The target was the bacterial transcription termination/antitermination protein NusA.

Target sequence: MVVQAISREAGSRTKIAVYSNDENVDPIGACVGPKGARVAAVVDELKGEKIDIIKYSSDPIQFVAEALSPADVISVQMKEDGKSCTVIVPDDQLSLAIGKEGQNARLAAKLTGFKIDIRPESQGL

Starting binder sequence: SELAIAYEVELVLAEIYFEDYRGKVDPEIVRELEKAIREARRAEPTEENLDKLHKALMRFLRNHREKKAQQ

Here is the predicted structure of the unmutated complex.
Amino acid sequence: MVVQAISREAGSRTKIAVYSNDENVDPIGACVGPKGARVAAVVDELKGEKIDIIKYSSDPIQFVAEALSPADVISVQMKEDGKSCTVIVPDDQLSLAIGKEGQNARLAAKLTGFKIDIRPESQGL
Amino acid sequence: SELAIAYEVELVLAEIYFEDYRGKVDPEIVRELEKAIREARRAEPTEENLDKLHKALMRFLRNHREKKAQQ
């Protein structure tokens, strides 16, 4: 199964985590390359809705970093409880990482199953 | 393969938006997409089968957009 997880707020934003067992196939590239032209056309037709196609990873650090797309993630530190993490992003991308009314961060948390605490680089120490 | 990944993602998108918008699209077009989804679940992930699903989904989404623009 290629689709591993979905988080969404209907009418507004959907995150889809995709995976490939074939190491020669990039699942994101499949969605944005020549074979993904139809997927792109569907996304374009849904004007006013955001669809993030995220690379699934069994490594929770990498998965959380991917899930916060389109924000650039500097680092992810898992907290001792194993259920939450601190994510460091560039200062100028804090708003992007959180998203309007916290939507991006909320959907990334639902997608990954982790509680996500986002901090700017200047405060991450 | 890349085709199999694109096929499964398109099918998931079709299922998601069918549920969101079936009440806001012409009944004939709703039935066409419903049939295309059922067929795509059973079919091999070929270019032809992806194209059939895609055409039904795009017609559905365009009809939703047209109805929304009339409001």

All structures and binding outcomes described here were computational predictions, and none was measured.

## Mutant 1: positions 21 and 65

The binder edits Tyr21Ala, in helix 1, and Arg65Leu, in helix 3, were together predicted to be very damaging relative to the starting design, which remained the baseline. Alanine could not make the tyrosine's hydrogen bond to target Glu49, while leucine gave up a salt bridge to target Glu45 and only grazed the surface. Losing both polar links to this acidic patch was the likely cause.

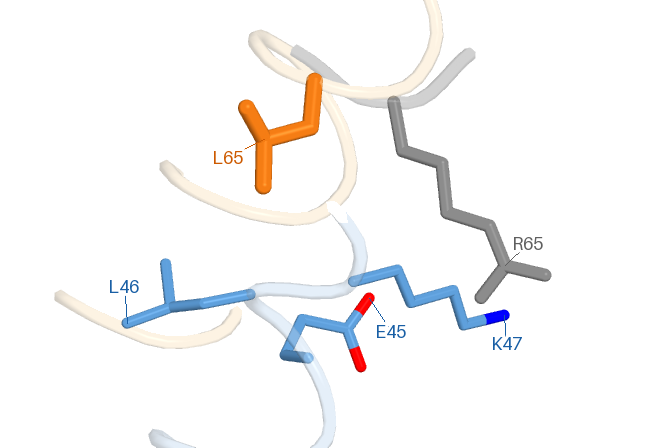
Arg65Leu near target Glu45, Leu46 and Lys47, with the old side chain in gray, the new one in orange and target residues in blue. Only one of the repeated predictions is pictured each time, with dashes for its possible hydrogen bonds; only those that persist from model to model count as bonds in the text.

## Mutant 2: positions 5, 21 and 57

Combining Ile5Lys, Tyr21Gln and Leu57Ala was expected to hurt greatly, and the mutant could not be placed reliably on NusA. Binder Ile5 had rested against target Val2, Val25, Pro27 and Ala30, a nonpolar patch probably ill suited to a charge. The other edits put at risk the hydrogen bond to target Glu49 and the packing on target Val42.

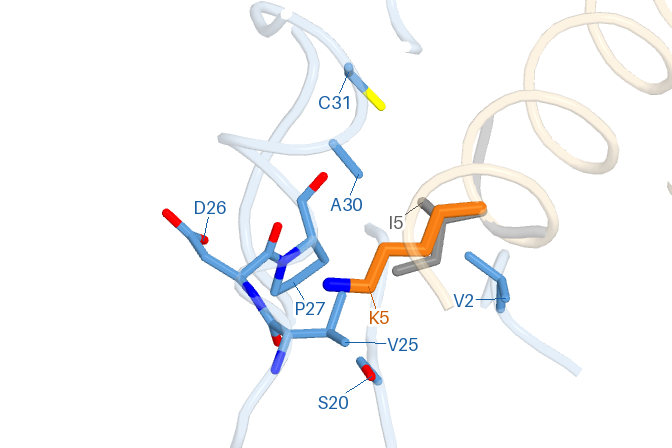
Ile5Lys, laid onto the baseline pose, among target Val2, Val25, Pro27 and Ala30.

## Mutant 3: positions 2, 8 and 10

Glu2Ala, Glu8His and Glu10Ile, all in helix 1, were predicted to be advantageous, and this mutant became the baseline. Binder Glu10 had hardly reached the target, whereas isoleucine lay against target Arg38 and Val39. Binder Ala2 kept contact with target Lys35, and His8 stayed on target Val2 but lacked the glutamate's backbone hydrogen bonds. The added nonpolar packing may have outweighed that loss.

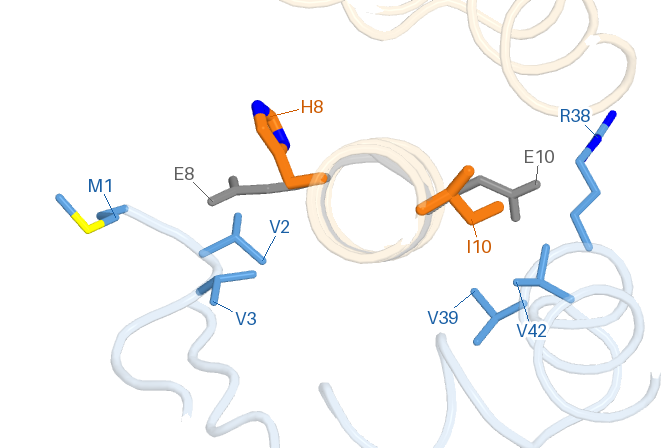
Glu8His and Glu10Ile with target Met1, Val2, Val3, Arg38, Val39 and Val42.

## Mutant 4: positions 10 and 61

The predicted effect of Ile10Val with Leu61Tyr was strongly negative. The shorter valine left target Arg38 and Val39 for Val42. In helix 3, leucine had covered target Glu45 and Leu46, while tyrosine shifted to Leu46 and Lys47 and hydrogen-bonded to the latter's backbone. The larger ring may have displaced the helix, since binder His54 also lost its hydrogen bond to the backbone of target Arg38.

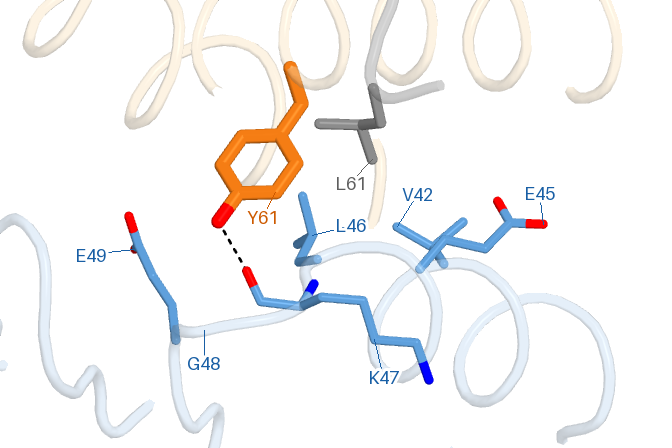
Leu61Tyr beside target Glu45, Leu46 and Lys47.

## Mutant 5: positions 8, 13 and 61

His8Arg, Leu13Tyr and Leu61Arg were predicted to be severely damaging, and no dependable bound arrangement emerged. In the baseline, binder Leu13 had fitted against target Ile16 and Val42, and binder Leu61 against target Glu45 and Leu46. A bulky ring and a charged group plausibly disrupted this largely hydrophobic center, although the new arginine near target Val2 could also have contributed.

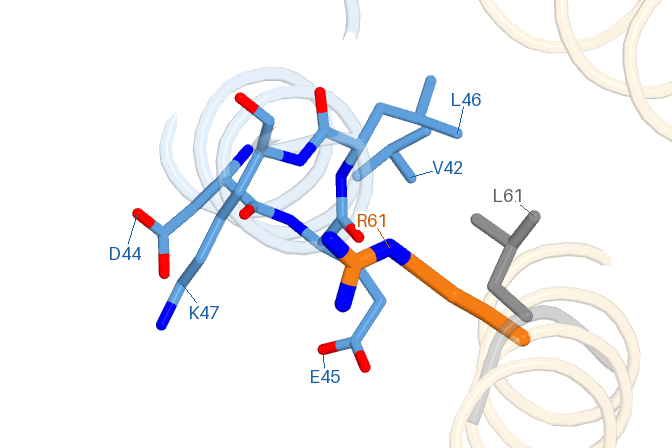
Leu61Arg, superimposed on the baseline pose, near target Val42, Glu45, Leu46 and Lys47.

## Mutant 6: positions 8 and 20

His8Glu and Asp20Glu were predicted to be tolerated without clear benefit, so the baseline stood. The restored Glu8 again hydrogen-bonded to the backbone of target Val2 and Val3, and Glu20 preserved the aspartate's salt bridge to target Arg8. Binder Tyr17 gained a hydrogen bond to that arginine, but packing on target Ile6 was lost. The result suggested that histidine had not been essential to the gain in mutant 3.

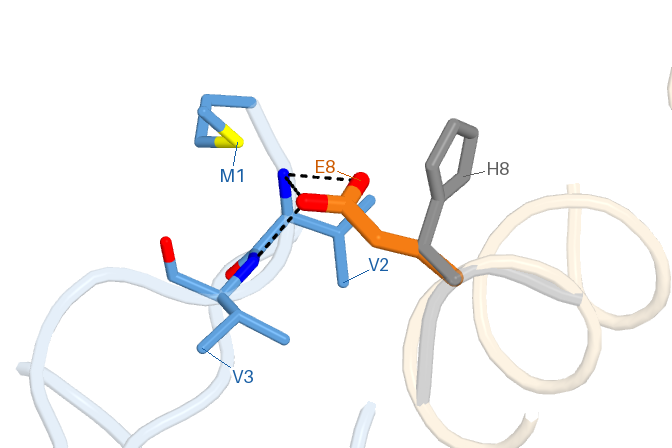
His8Glu alongside target Met1, Val2 and Val3.

## Mutant 7: positions 8, 54, 58 and 61

Together, His8Gln, His54Glu, Met58Tyr and Leu61Phe were expected to hurt substantially. Binder Met58 had spanned target Ala41, Val42 and Glu45, but tyrosine reached only Glu45, and binder Arg62 lost its salt bridge to that residue. Rigid rings may have fitted this target helix less well than aliphatic chains. A new salt bridge from Glu54 to target Arg38 and a hydrogen bond from Gln8 to target Val2 did not compensate.

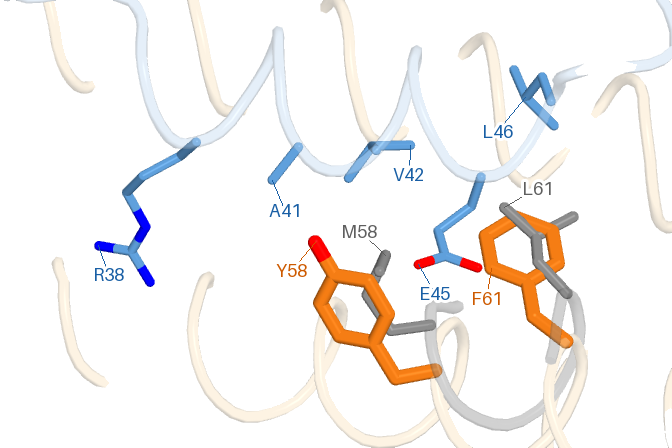
Met58Tyr and Leu61Phe facing target Ala41, Val42, Glu45 and Leu46.

## Mutant 8: positions 13, 47 and 50

The predicted effect of Leu13Ile, Glu47Asn and Leu50Val was neutral, and the edits were not kept. Isoleucine met the same target residues as leucine, Ile16 and Val42. In helix 3, Val50 still leaned on target Arg38, and Asn47 replaced a salt bridge to it with a hydrogen bond. Each position thus retained its partners, consistent with the unchanged outcome.

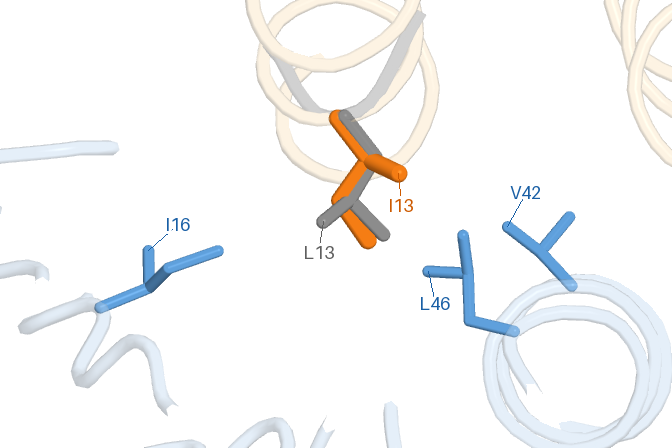
Leu13Ile with target Ile16, Val42 and Leu46.

## Mutant 9: positions 5, 20, 58 and 65

Ile5Leu, Asp20Ile, Met58His and Arg65Val were predicted to be highly damaging as a set. The binder's placement was uncertain, so only the former contacts could be interpreted. Nonpolar residues at positions 20 and 65 could not sustain the salt bridges to target Arg8 and Glu45, and histidine was a more polar partner than methionine for target Ala41 and Val42. These seemed likelier causes than the conservative edit at position 5.

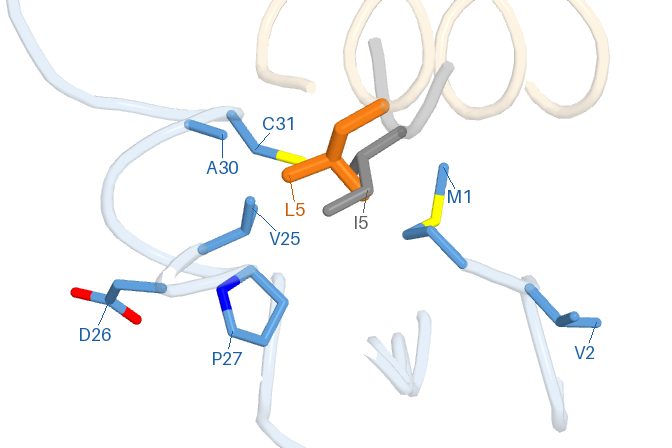
Ile5Leu near target Val2, Val25, Pro27 and Ala30.

## Mutant 10: positions 5 and 6

The neighboring edits Ile5Val and Ala6Glu were expected to help and were carried into a new baseline. Alanine had only brushed the target, whereas glutamate formed a salt bridge with target Arg38, already paired with binder Glu47 and Asp51. The smaller Val5 let go of target Val25 but retained Val2, Pro27 and Ala30. The additional charge pair was the more obvious explanation, though neither edit was tested alone.

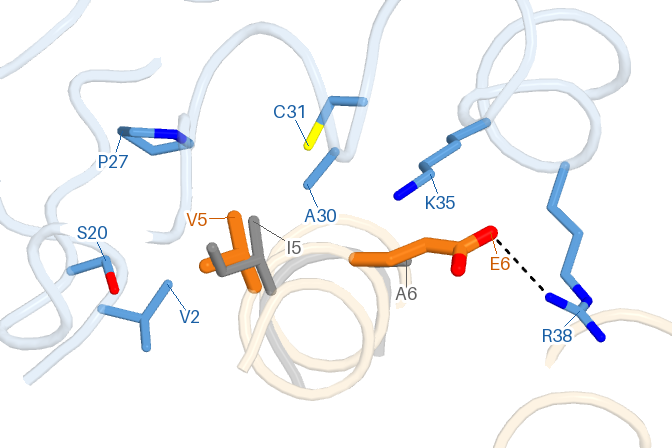
Ile5Val and Ala6Glu with target Val2, Pro27, Ala30 and Arg38.

## Mutant 11: positions 2, 13, 50 and 61

For Ala2Leu, Leu13Val, Leu50Gln and Leu61Asn, the predicted effect was sharply negative, with no trustworthy model of the complex. Binder Leu13 had reached target Ile16 and Ile51, which valine may have been too short to do. Polar amides also replaced the leucines lying on target Arg38 and on target Val42, Glu45 and Leu46, probably weakening the hydrophobic face of helix 3.

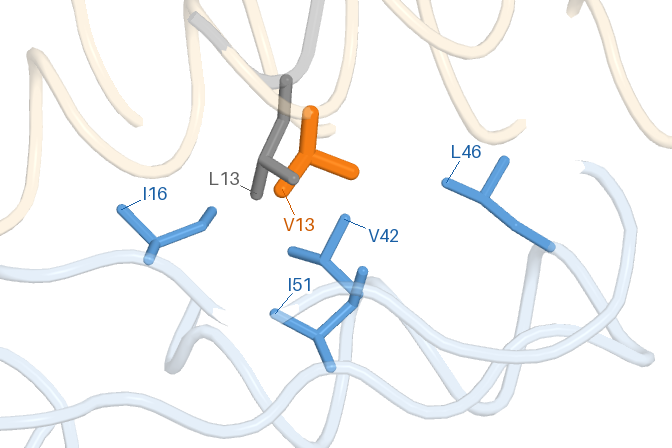
Leu13Val amid target Ile16, Val42, Leu46 and Ile51.

## Mutant 12: positions 9, 10 and 61

A mutant carrying Val9Ile, Ile10Gln and Leu61Phe was expected to hurt binding severely. Binder Ile9 extended beyond target Cys31 to Val18, Val39 and Ile53, but binder Leu13 moved off target Ile16 and Ile51. Gln10 lost target Val39 while gaining a hydrogen bond to the backbone of target Arg38, and Phe61 lost target Leu46. Extra bulk may therefore have added packing at one site while unsettling it nearby.

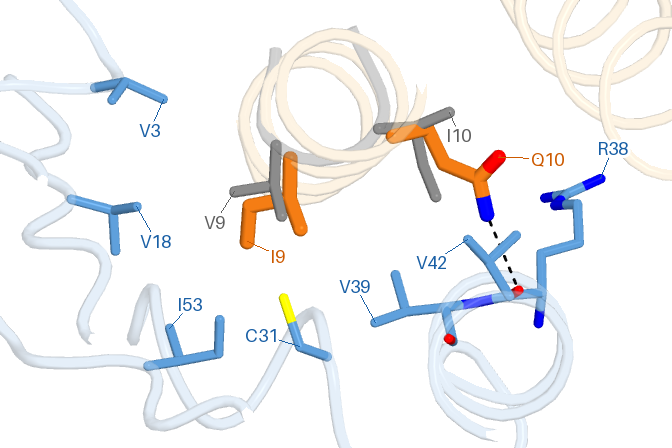
Val9Ile and Ile10Gln with target Val18, Cys31, Arg38, Val39 and Ile53.

## Mutant 13: positions 12, 21 and 54

Val12Thr, Tyr21Phe and His54Phe were predicted to be tolerated but no better, leaving the baseline unchanged. Phe54 exchanged the histidine's backbone hydrogen bond for broader packing across target Arg38, Ala41 and Val42. Phe21, lacking a hydroxyl, lost the hydrogen bond to target Glu49 and settled on Leu46, while Thr12 touched target Val3 and Ile6. The gains in packing and losses in hydrogen bonding may have canceled.

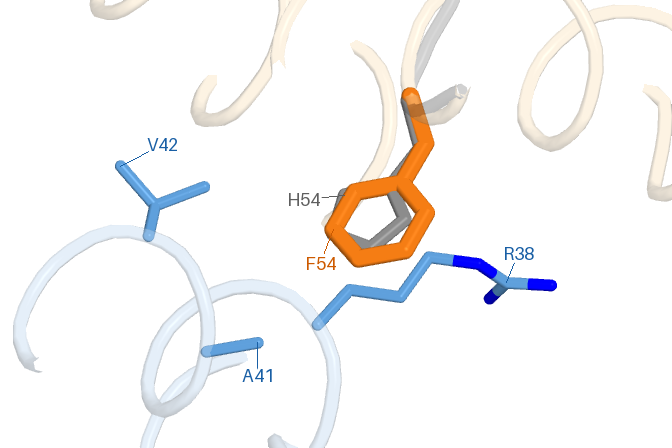
His54Phe against target Arg38, Ala41 and Val42.

## Mutant 14: positions 20, 28, 54 and 60

Asp20Glu, Glu28Ser, His54Phe and Phe60Leu had a positive predicted effect, and all entered the baseline. Phe54 covered target Arg38 and Ala41, where histidine had engaged only the arginine. Glu20 maintained the salt bridge to target Arg8, which gained a hydrogen bond from binder Tyr17, although binder Tyr21 lost its bond to target Glu49.

Positions 28, in helix 2, and 60, in helix 3, had no lasting target contact before or after. Because Asp20Glu and His54Phe had each appeared in a neutral mutant, the benefit could have come from their combination or indirectly from the other edits.

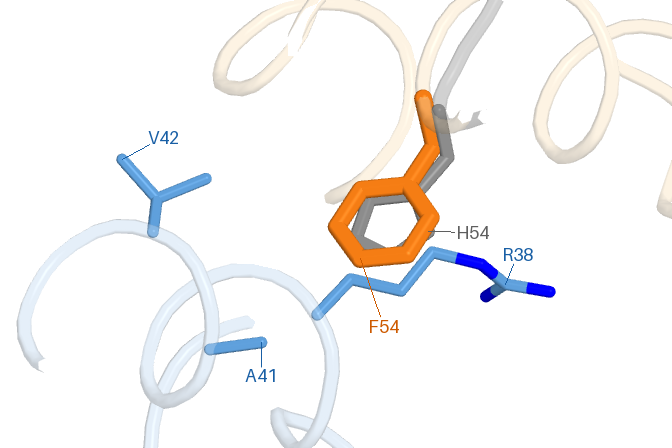
His54Phe and the nearby target residues Arg38, Ala41 and Val42.

## Mutant 15: positions 50 and 62

Pairing Leu50Tyr with Arg62Gln in helix 3 was predicted to be damaging. Glutamine still touched target Glu45 but, being uncharged, could not keep the salt bridge. Tyrosine remained on target Arg38, yet binder Glu6 and Ile10 both lost their hold on that residue, perhaps because the ring repositioned it. Salt bridges were thus lost at separate sites.

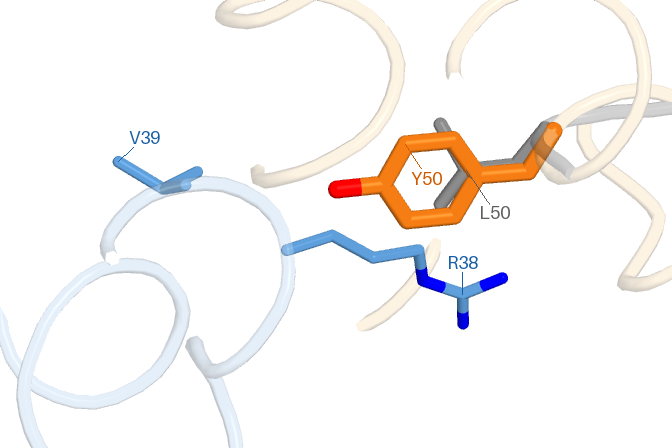
Leu50Tyr next to target Arg38 and Val39.

## Mutant 16: positions 2, 6 and 54

Ala2Glu, Glu6Tyr and Phe54His were expected to hurt. Tyr6 lay across target Cys31, Arg38 and Val39 and hydrogen-bonded to the arginine's backbone, but the salt bridges from binder positions 6 and 47 disappeared. His54 made only glancing contact, and binder Ile10 withdrew from target Arg38 and Val39. The looser grip on the arginine probably outweighed the packing that Glu2 gained on target Ala30.

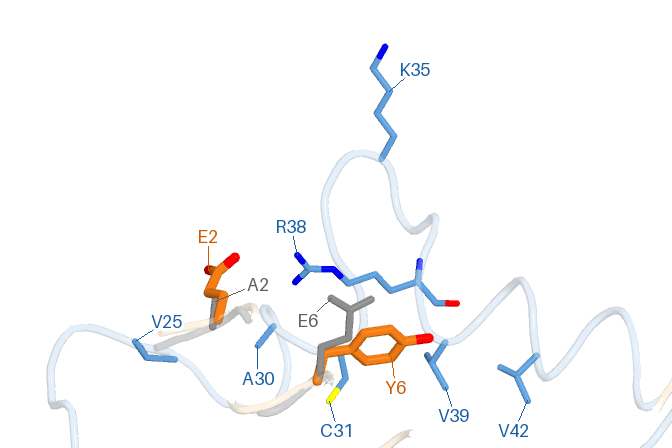
Glu6Tyr and Ala2Glu with target Ala30, Cys31, Lys35, Arg38 and Val39.

## Mutant 17: positions 1, 20 and 50

The predicted effect of Ser1Lys, Glu20Leu and Leu50Ile was strongly negative. Leu20 abandoned the salt bridge to target Arg8 and only skimmed target Ala10 and Gly11, and binder Tyr17 lost its hydrogen bond to the same arginine. Since the terminal Lys1 gained contact with target Val25 and Ile50 stayed on target Arg38, removal of the acid was the most plausible cause.

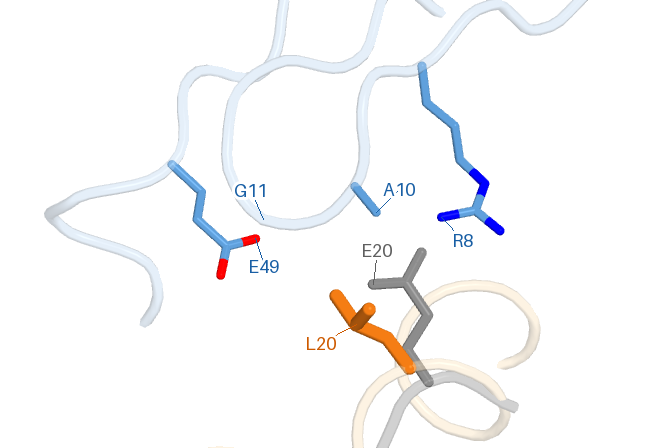
Glu20Leu near target Arg8, Ala10, Gly11 and Glu49.

## Mutant 18: positions 2, 6, 20 and 50

Ala2Glu, Glu6Ala, Glu20Asp and Leu50Ile were jointly predicted to be damaging. Glu2 formed a salt bridge with target Lys35, but Ala6 gave up the one with target Arg38, against which Ile50 still rested. The shorter Asp20 remained paired with target Arg8, while binder Tyr17 lost contact with it. The new charge pair apparently could not replace what was lost at the arginines.

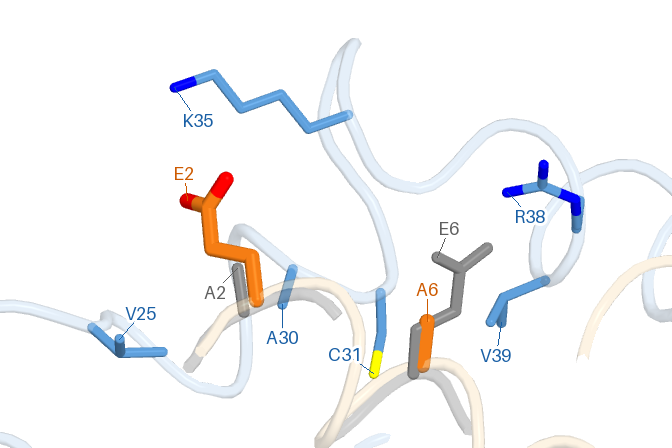
Glu6Ala and Ala2Glu beside target Ala30, Lys35, Arg38 and Val39.

## Mutant 19: positions 10 and 54

Introducing Ile10Val and Phe54Asn was expected to hurt, and the baseline was retained. Valine scarcely reached target Arg38 and Val39, which isoleucine had covered, and asparagine kept target Arg38 but lost Ala41. Binder Glu6 gained hydrogen bonds to the backbone of target Ala37 and Arg38, but these seemed insufficient to offset the reduced nonpolar packing.

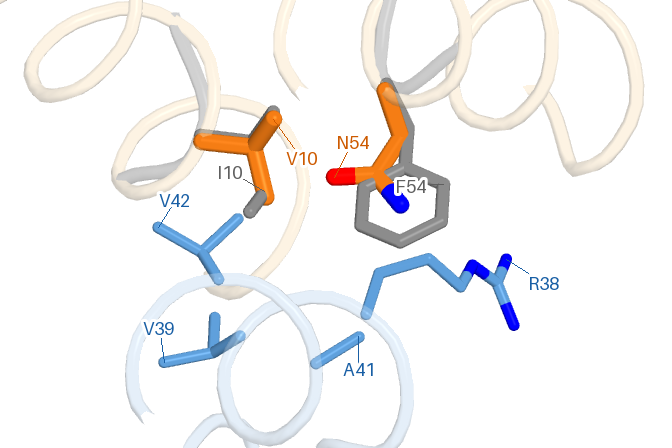
Phe54Asn and Ile10Val with target Arg38, Val39, Ala41 and Val42.

## The resulting design and the preferences of NusA

The best design overall was mutant 14, whose predicted binding was far better than that of the start and whose interface was modeled with confidence. It carried Glu2Ala, Ile5Val, Ala6Glu, Glu8His, Glu10Ile, Asp20Glu, Glu28Ser, His54Phe and Phe60Leu.

Final binder sequence: SALAVEYHVILVLAEIYFEEYRGKVDPSIVRELEKAIREARRAEPTEENLDKLFKALMRLLRNHREKKAQQ

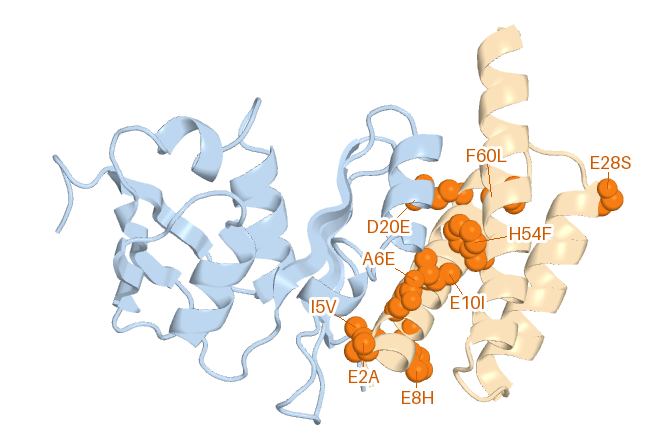
The whole final complex, with the target in pale blue, the binder in pale orange and side chains that differ from the start as orange spheres.

Since every mutant combined edits, the preferences of individual positions remained inferences. The predictions favored a hydrophobic face of moderately sized side chains on helices 1 and 3. Binder Val5 covered target Val2, Pro27 and Ala30, Val9 met target Cys31, Val12 met target Val3 and Ile6, and Leu13 reached target Ile16 and Ile51, with isoleucine apparently acceptable in its place. Binder Met58 and Leu61 lay along the target helix bearing Val42 and Glu45.

Around this face, the predictions favored complementary charges. Target Arg38 was best served by acids at binder positions 6, 47 and 51, although asparagine seemed tolerated at 47, together with nonpolar packing from Ile10, Leu50 and Phe54. Target Arg8 called for an acid at binder position 20, supported by Tyr17, and target Glu45 for arginines at binder positions 62 and 65.

The predictions disfavored mutants that removed the charge at binder positions 6, 20, 62 or 65, put a charge at 5, shortened Ile10 or Leu13, or placed rings at 13 or 58. Every mutant that replaced Leu61, whether with an aromatic, polar or charged residue, was predicted to bind far worse, which favored keeping leucine there.